Designing a minibinder against FliW

The starting design is a 93-residue minibinder that lays two helices against the flagellar assembly factor FliW from Leptospirillum. The structures and binding effects described here, however plausible, are computed predictions and not measurements.

Target sequence: MTIETTRFGTIPLDPERVLTFPEGVLGFPGLTRYLLLETGENSLFYWLQSVEEPSLAFVVMDPSELVPDYASRVLAVMPDKAFLGSDLSLMVVVTIPGEHMEEMTANLQGPLVVLTGDRTGKQFVLFDDDGWLRFPLFKGEQEKSAGASGDS

Starting binder: GKEQEEEFKQLLEIVAAIYRFAKKKNSKDSLEAELIKELFIVYKFLVDAKIKIFGLSDKTVKKYVEDVAKEQKEKHGVDEKELKDFYYNFLNN

The two are predicted to dock like this:
């Protein structure tokens, strides 16, 4: 079984790899089924490809690579306690801004939380925390913007 | 057609931007070095997919690489030969 994608052409649809977000992902509530595509062995980034919309895919990563205690911080403030207690996987969407790689960010305020047992998930929108909506992946750029000529 | 050429060249331009960023950054930070490596992996995956989808021959890909490397030299002052060598290694891996 296969699906069509604009980025990757025709790819296999393995039912055991389908993730279901019944409420969708931010901006796309009607798109509920996704494939997690590996970019290479032991990669930090994955593609989260919509099964239903060929042109829609997100780059995602494990947020613990950026904030080691992220999971415990999220669980402490999670608004839906029904997701607590079992095996969870967390992913965050990464924005890659084409030409300005120094502006690459991860959305740590909007984690995708997946129950690994039934491959269902939900994107939570956490309380407003200014530093986590556009969390920078490359830190040296902020030091330059704090200089005499660059007000951010 | 022209739309395929433009789209593929845009991918090559992004790869060139990563190349320029990697040289500028010269990072000793292991996470940043790993992130740059992962960016190349992400875009290699896309480039390979577009070669397949568009049915691009090796000759056509070489032509596009040479066009973009020339434009990158003109726009950003990169060493054209060095960038072409980088692209050929990038495409073969």
């Amino acid at each position: 079984m296969t699906i069509e994608t604009t980025r990757f052409g025709t790819i296999p649809l393995d039912p055991e790899r389908v993730l279901t977000f019944p409420e969708g992902v931010l901006g796309f509530p009607g798109l509920t089924r996704y494939l997690l595509l590996e970019t290479g062995e032991n990669s930090l980034f994955y593609w989260l490809q919509s099964v239903e919309e060929p042109s829609l895919a997100f780059v995602v990563m494990d947020p613990s690579e950026l904030v080691p205690d992220y999971a415990s911080r999220v669980l402490a403030v999670m608004p839906d306690k029904a997701f607590l207690g079992s095996d969870l996987s967390l992913m965050v969407v990464v924005t890659i801004p084409g030409e300005h790689m120094e502006e690459m960010t991860a959305n740590l305020q909007g984690p995708l939380v997946v129950l690994t047992g039934d491959r269902t998930g939900k994107q939570f929108v956490l309380f407003d925390d200014d530093g986590w909506l556009r969390f920078p992946l490359f830190k040296g750029e902020q030091e330059k913007s704090a200089g005499a000529s660059g007000d951010s | 057609g022209k739309e395929q050429e433009e789209e593929f060249k845009q991918l090559l331009e992004i790869v060139a931007a990563i190349y320029r960023f990697a040289k500028k950054k010269n990072s000793k930070d292991s996470l940043e070095a790993e992130l740059i490596k992962e960016l190349f992996i992400v875009y290699k995956f896309l480039v390979d997919a577009k070669i397949k989808i568009f049915g691009l021959s090796d000759k056509t890909v070489k032509k596009y690489v040479e066009d973009v490397a020339k434009e990158q030299k003109e726009k950003h002052g990169v060493d054209e030969k060095e960038l072409k060598d980088f692209y050929y290694n990038f495409l073969n891996n």

Binder helix 2 supplies most of the modelled interface. Near its beginning, E32, L35, I36 and L39 gather around target F138. In the middle, binder E38 lies along the target loop from S43 to F45, and binder V42, F45 and L46 surround target W47, which sits on a strand. Further along, binder A49, K50 and I53 meet the target loop from T6 to G9. Helix 1 rests beside target E99, M101 and E102. Each variant is made from the best design so far, called the parent, and is compared with it.

1. Bearing D29N/E32L/E34I, the binder is predicted to bind far less strongly, and the parent stays. In the parent, loop residue D29 grazes target K139, E32 rests on target F138 and hydrogen-bonds to the K139 backbone, and E34 leans on target L44. The variant cannot be placed reliably, so its contacts are unknown. A leucine side chain cannot hydrogen-bond, which may matter at position 32, but the three effects cannot be separated.

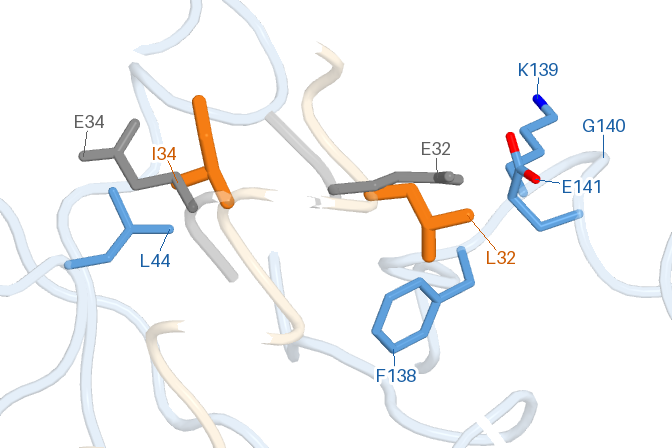
E32L and E34I near target L44, F138 and K139, with old side chains in gray, new ones in orange and target residues in blue. In every panel, a dashed line is a polar contact in that particular model; the text counts only contacts that most of the models share.

2. Relative to the parent, A17K/K50S weakens the predicted association and is dropped. Binder A17, in helix 1, sits against target E99, while K50 hydrogen-bonds to the backbone of target T6. No dependable binding mode emerges for the variant. Lysine may be too bulky at 17, or serine too short to reach the target from 50.

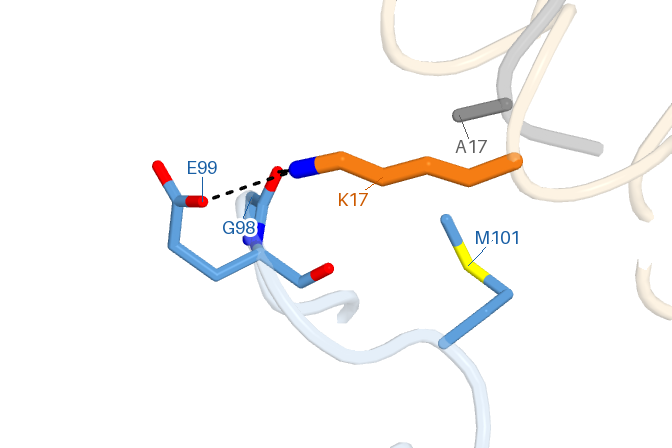
A17K beside target G98, E99 and M101.

3. Set the V42L variant against the parent: it is predicted to bind far tighter, and becomes the new parent. Valine, in the middle of helix 2, touches target F45 and W47. Leucine keeps both and also reaches target V59. Nearby, binder F45 picks up target L37, and binder Y43 takes over from L39 against target I96. The likely explanation is that one extra carbon fills hydrophobic space that valine leaves open.

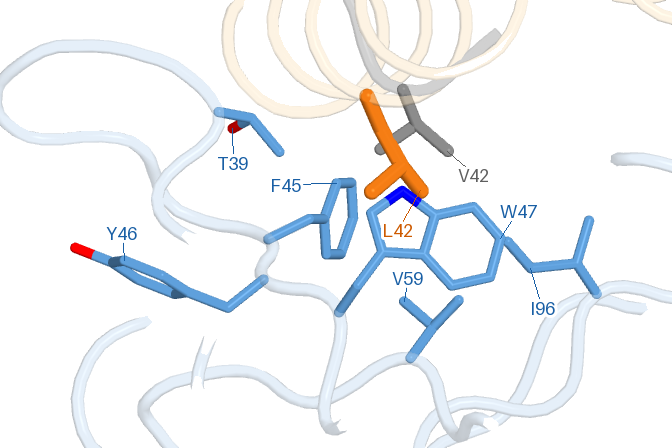
V42L among target F45, W47, V59 and I96.

4. The F45I variant's predicted affinity stays about level with that of the parent, which is retained. Binder F45 spans target F8, L37, T39 and W47, whereas the smaller isoleucine reaches only F8 and T39. Other contacts shift both ways: binder A49 leaves target F8, for example, while binder L35 gains target L44 and binder L39 gains target M101. These changes may offset each other, and an aromatic ring seems optional here.

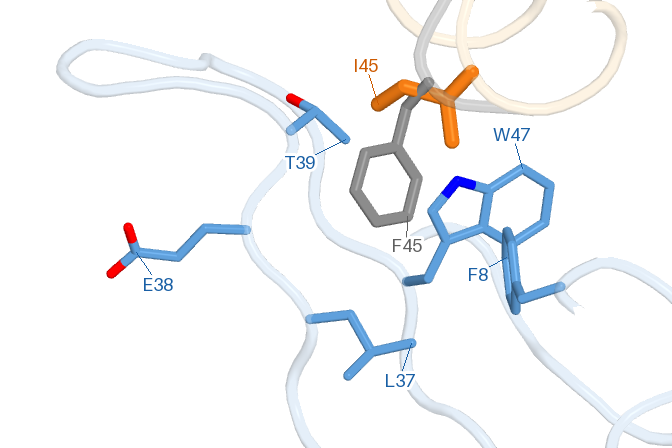
F45I with target F8, L37, T39 and W47.

5. With K25R/E32F/L42Y, the binder is expected to bind far less strongly, so the parent stands. Binder K25 and E32 both hydrogen-bond to the backbone of target K139, and L42 nestles among target F45, W47 and V59. The variant has no trustworthy placement. Tyrosine may be too large or polar for that pocket, and phenylalanine cannot replace glutamate's hydrogen bond, but neither idea is tested alone.

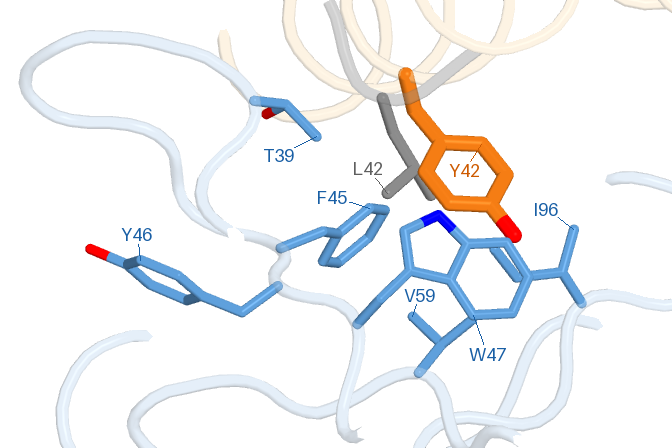
L42Y with target F45, W47, V59 and I96.

6. Compared with the parent, K50Y greatly weakens the computed association and is discarded. Lysine hydrogen-bonds to the backbone of target T6 and lies along target R7. Tyrosine makes no lasting contact, and binder F45 also loses target L37. Because this mutation comes alone, it shows that position 50 matters. A flexible chain tipped with an amino group probably reaches this loop's backbone in a way that a rigid ring cannot.

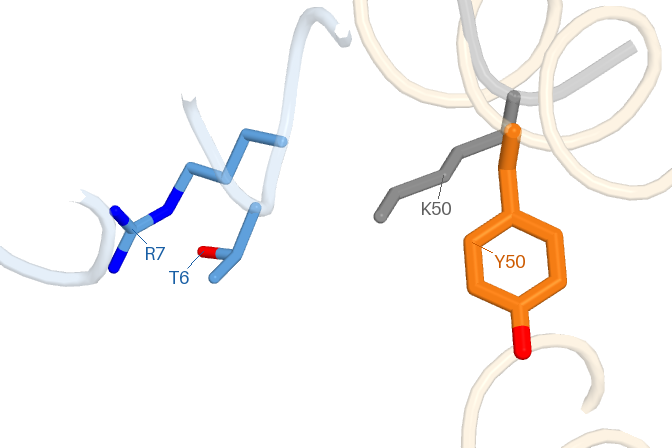
K50Y next to target T6 and R7.

7. Take A49I/I53T versus the parent: the variant is predicted to bind more weakly and is not kept. Binder position 49 touches target F8 as either alanine or isoleucine. Binder I53 covers target F8 and G9, but threonine holds neither. Farther away, binder L39 loses target F138 and binder Y43 loses target I96. Less hydrophobic cover over F8 is a plausible cause, though crowding at 49 could contribute.

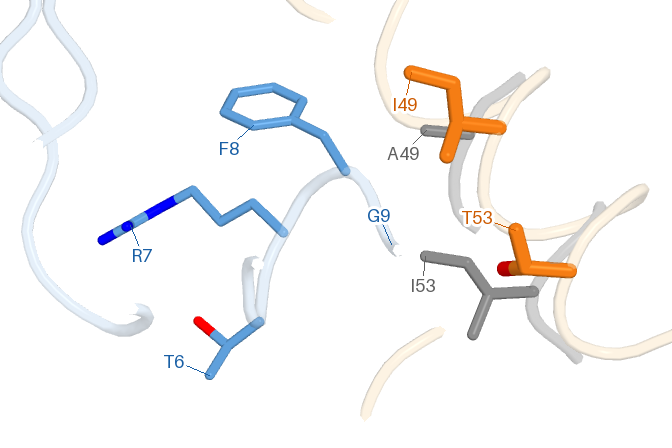
A49I and I53T along target T6, R7, F8 and G9.

8. The R20K/L35A/E38R variant's modelled affinity sinks below that of the parent, which remains. Binder R20 forms a salt bridge with target E99 that lysine does not maintain. Shortening binder L35 to alanine keeps target F138 but gives up L137. At binder position 38, arginine trades the hydrogen bond to the target L44 backbone for bonds to the backbone of target E41 and N42. Each mutation removes something, so any could be responsible.

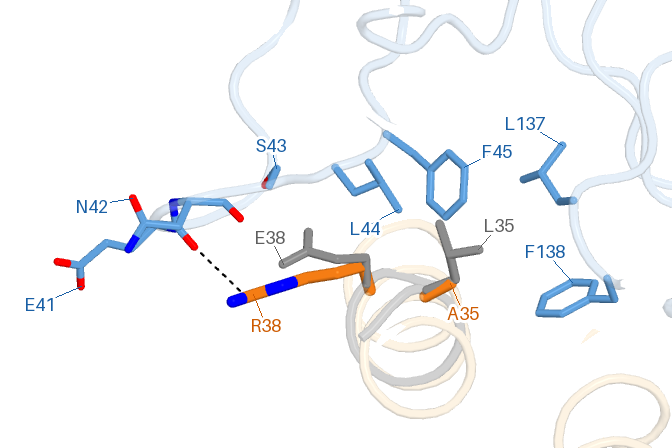
E38R and L35A with target E41 to F45, L137 and F138.

9. Carrying A49E/K50A, the binder is predicted to hold the target far less strongly, and the parent is unchanged. Binder A49 sits on target F8, whereas glutamate only brushes R7 and F8. Alanine at 50 loses target T6 and R7, and binder F45 slips off target L37 and W47. The result agrees with the cost of replacing K50 alone, although a charge beside the F8 ring may add its own penalty.

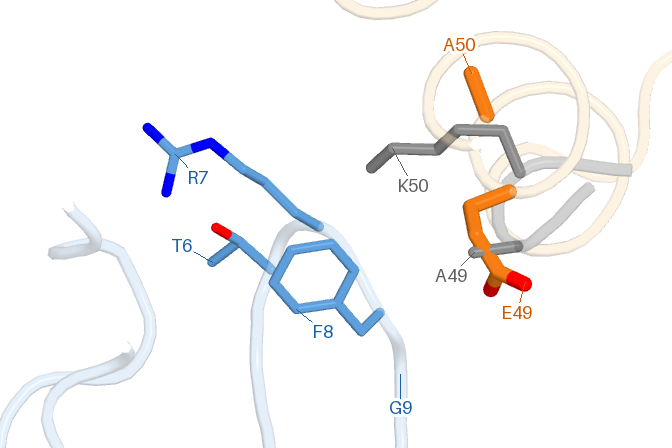
A49E and K50A facing target T6, R7, F8 and G9.

10. Relative to the parent, E38L sharply weakens the predicted association and is set aside. Glutamate lies against target S43, L44 and F45 and hydrogen-bonds to the L44 backbone. Leucine instead contacts target F45 and V59. Binder A17, K25 and L39 also lose target E99, K139 and F138, respectively, which suggests that the whole binder shifts. A new hydrophobic contact apparently cannot make up for the polar link to this loop.

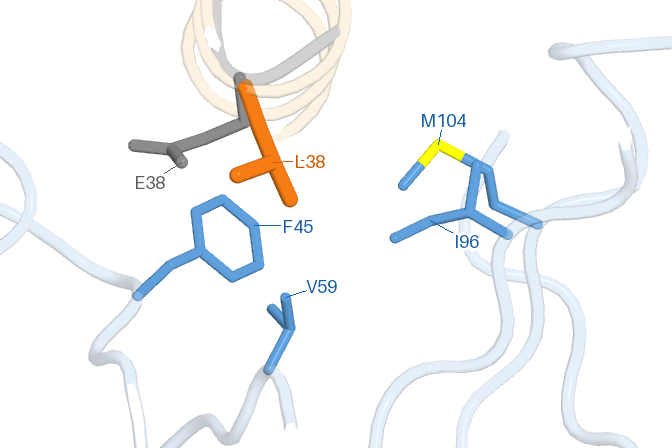
E38L with target F45, V59, I96 and M104, the old binder being overlaid on the new pose.

11. Now E13R/E34D versus the parent: the variant is predicted to bind tighter, and both mutations carry forward. Binder E13, in helix 1, puts a negative charge near target E99. Arginine removes that pairing, although it only skims E99, and binder Q10 gains a hydrogen bond to the same residue. At binder position 34, the shorter aspartate almost loses target L44. Relief of charge repulsion is a reasonable explanation, but neither mutation is isolated.

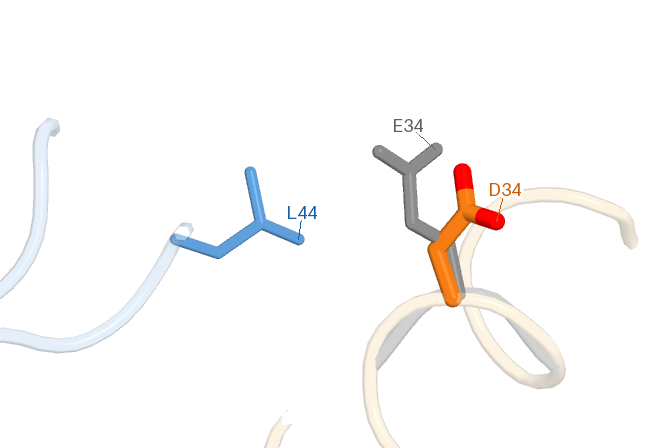
E34D beside target L44.

12. The F21M variant's affinity is expected to stay about level with the parent's, and F21 is kept. Either side chain reaches from helix 1 to target M101, E102 and F138. Binder I14 and Y43 gain contact with target M101, while binder R20 loses its salt bridge to target E99. Methionine seems able to cover this patch much as the ring does.

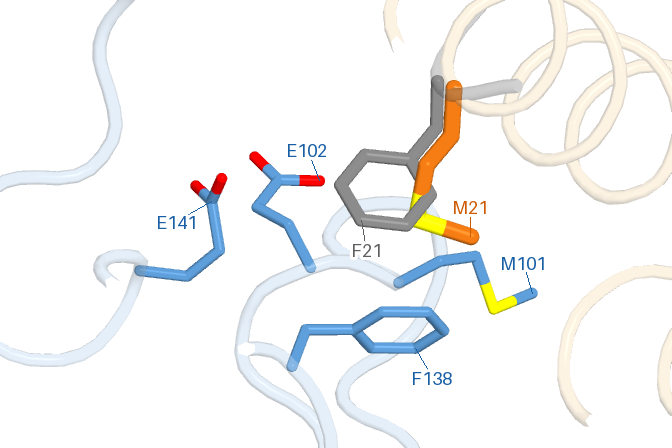
F21M against target M101, E102 and F138.

13. Bearing D34R/F45M/L46E, the binder is predicted to bind more strongly and becomes the parent. Arginine at 34 restores packing against target L44 and adds a salt bridge to target E65. Methionine at 45 keeps target F8, T39 and W47 and adds L37, which phenylalanine no longer reaches in the outgoing parent. Glutamate at 46 retains target R7 but gives up F8 and W47. The new charge pair and methionine's flexibility could each help, but this comparison cannot divide the credit.

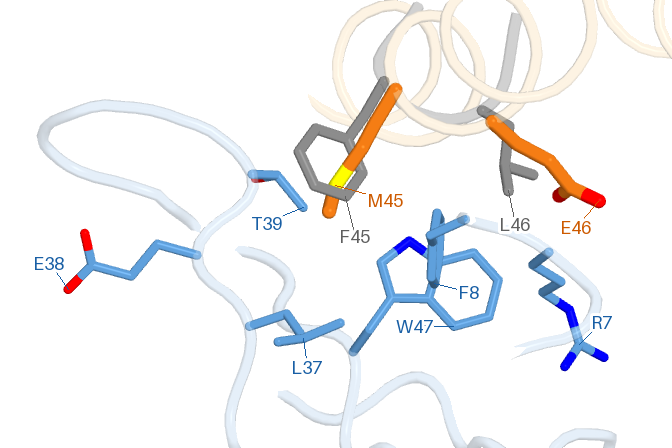
F45M and L46E among target R7, F8, L37, T39 and W47.

14. Against the parent, F21L/K50Y greatly weakens the modelled association and is dropped. Leucine at 21 keeps target M101 and F138 but not E102. Tyrosine at 50 again loses target T6 and R7. The salt bridge from binder R20 also goes, as does the contact of binder M45 with target L37, and small gains around target E99 and M101 do not compensate. Given variant 6, K50Y is probably enough to explain the fall.

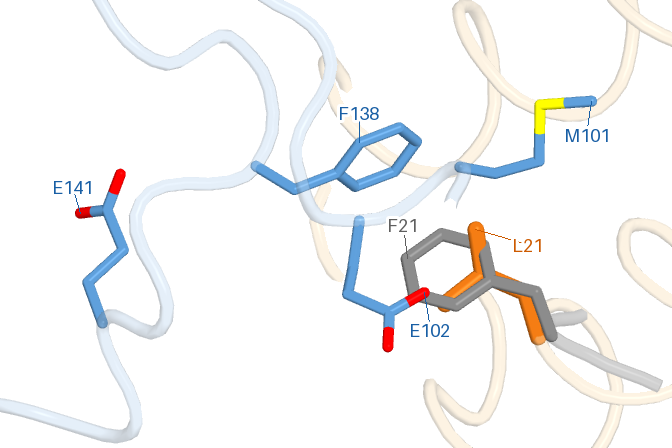
F21L near target M101, E102 and F138.

15. Compare the E46L variant with the parent: they are predicted to bind about the same, so E46 stays. Leucine keeps target R7 and recovers F8 and W47, while binder M45 loses target L37. This reversal isolates position 46 and suggests that the gain in variant 13 comes from D34R, F45M or both.

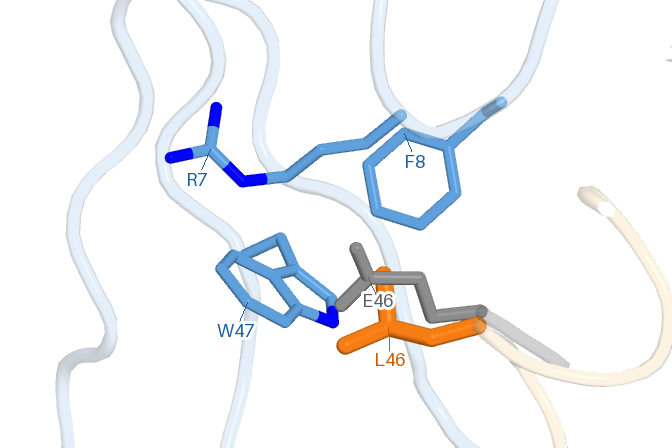
E46L with target R7, F8 and W47.

16. The Q72N variant's computed affinity remains roughly level with the parent's, and the mutation is not adopted. Position 72 lies in binder helix 3, where neither glutamine nor asparagine makes a stable contact with the target. Little change is what one expects from a conservative mutation outside the interface.

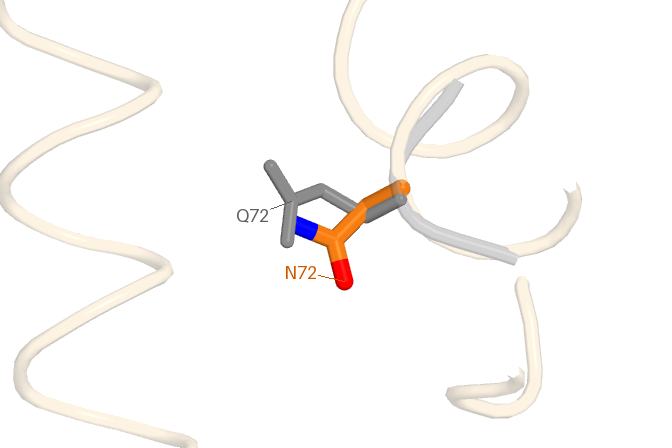
Q72N, with no target residue near enough to draw.

17. With E38S, the binder is predicted to bind more strongly, and the mutation is kept. Serine preserves glutamate's contacts with target S43, L44 and F45, including the hydrogen bond to the L44 backbone, and binder I41 now reaches target S43. A small neutral side chain may let the helix settle closer while still bonding to the loop. That reading fits variants 8 and 10, where arginine and leucine both lose this bond.

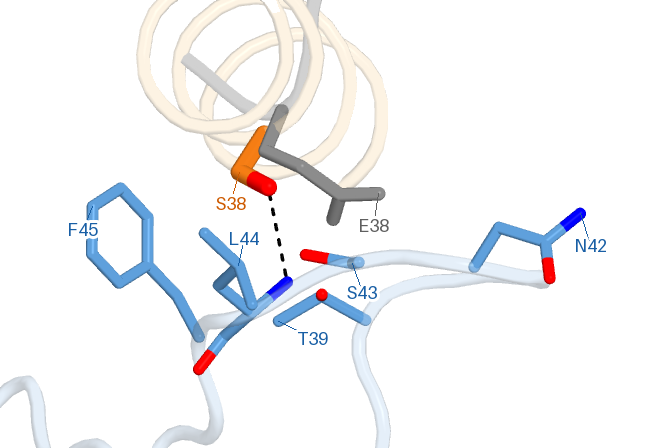
E38S alongside target S43, L44 and F45.

The best design overall is variant 17, which is predicted to bind far more strongly than the start. It differs from the start by E13R/E34R/E38S/V42L/F45M/L46E.

Final binder: GKEQEEEFKQLLRIVAAIYRFAKKKNSKDSLEARLIKSLFILYKMEVDAKIKIFGLSDKTVKKYVEDVAKEQKEKHGVDEKELKDFYYNFLNN

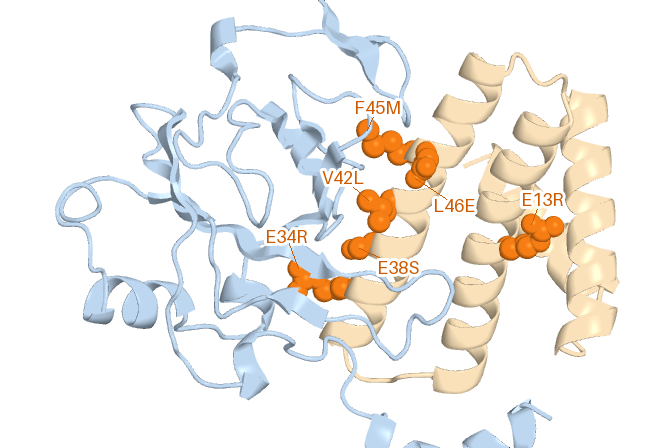
The final complex, with the target in pale blue, the binder in pale orange and side chains that differ from the start as orange spheres.

The predictions favor a binder whose helix 2 combines a hydrophobic face with hydrogen bonds to the backbone of FliW's loops. The clearest preferences come from single mutations: leucine at binder position 42 to fit among target F45, W47 and V59, a small polar serine at 38 for the target L44 backbone, and lysine at 50 for the target T6 backbone. Combined mutations give weaker support for keeping binder E32 and L35 by target F138, and binder A49 and I53 over target F8. They also favor arginine over acidic residues at binder positions 13 and 34, near target E99 and E65.

Other positions allow more freedom. The models accept phenylalanine or methionine at binder position 21, several hydrophobic side chains at 45, and leucine or glutamate at 46. They argue against leucine at 38 and against replacing K50, and, less certainly, against tyrosine at 42, hydrophobic residues at 32 and a negative charge at 49.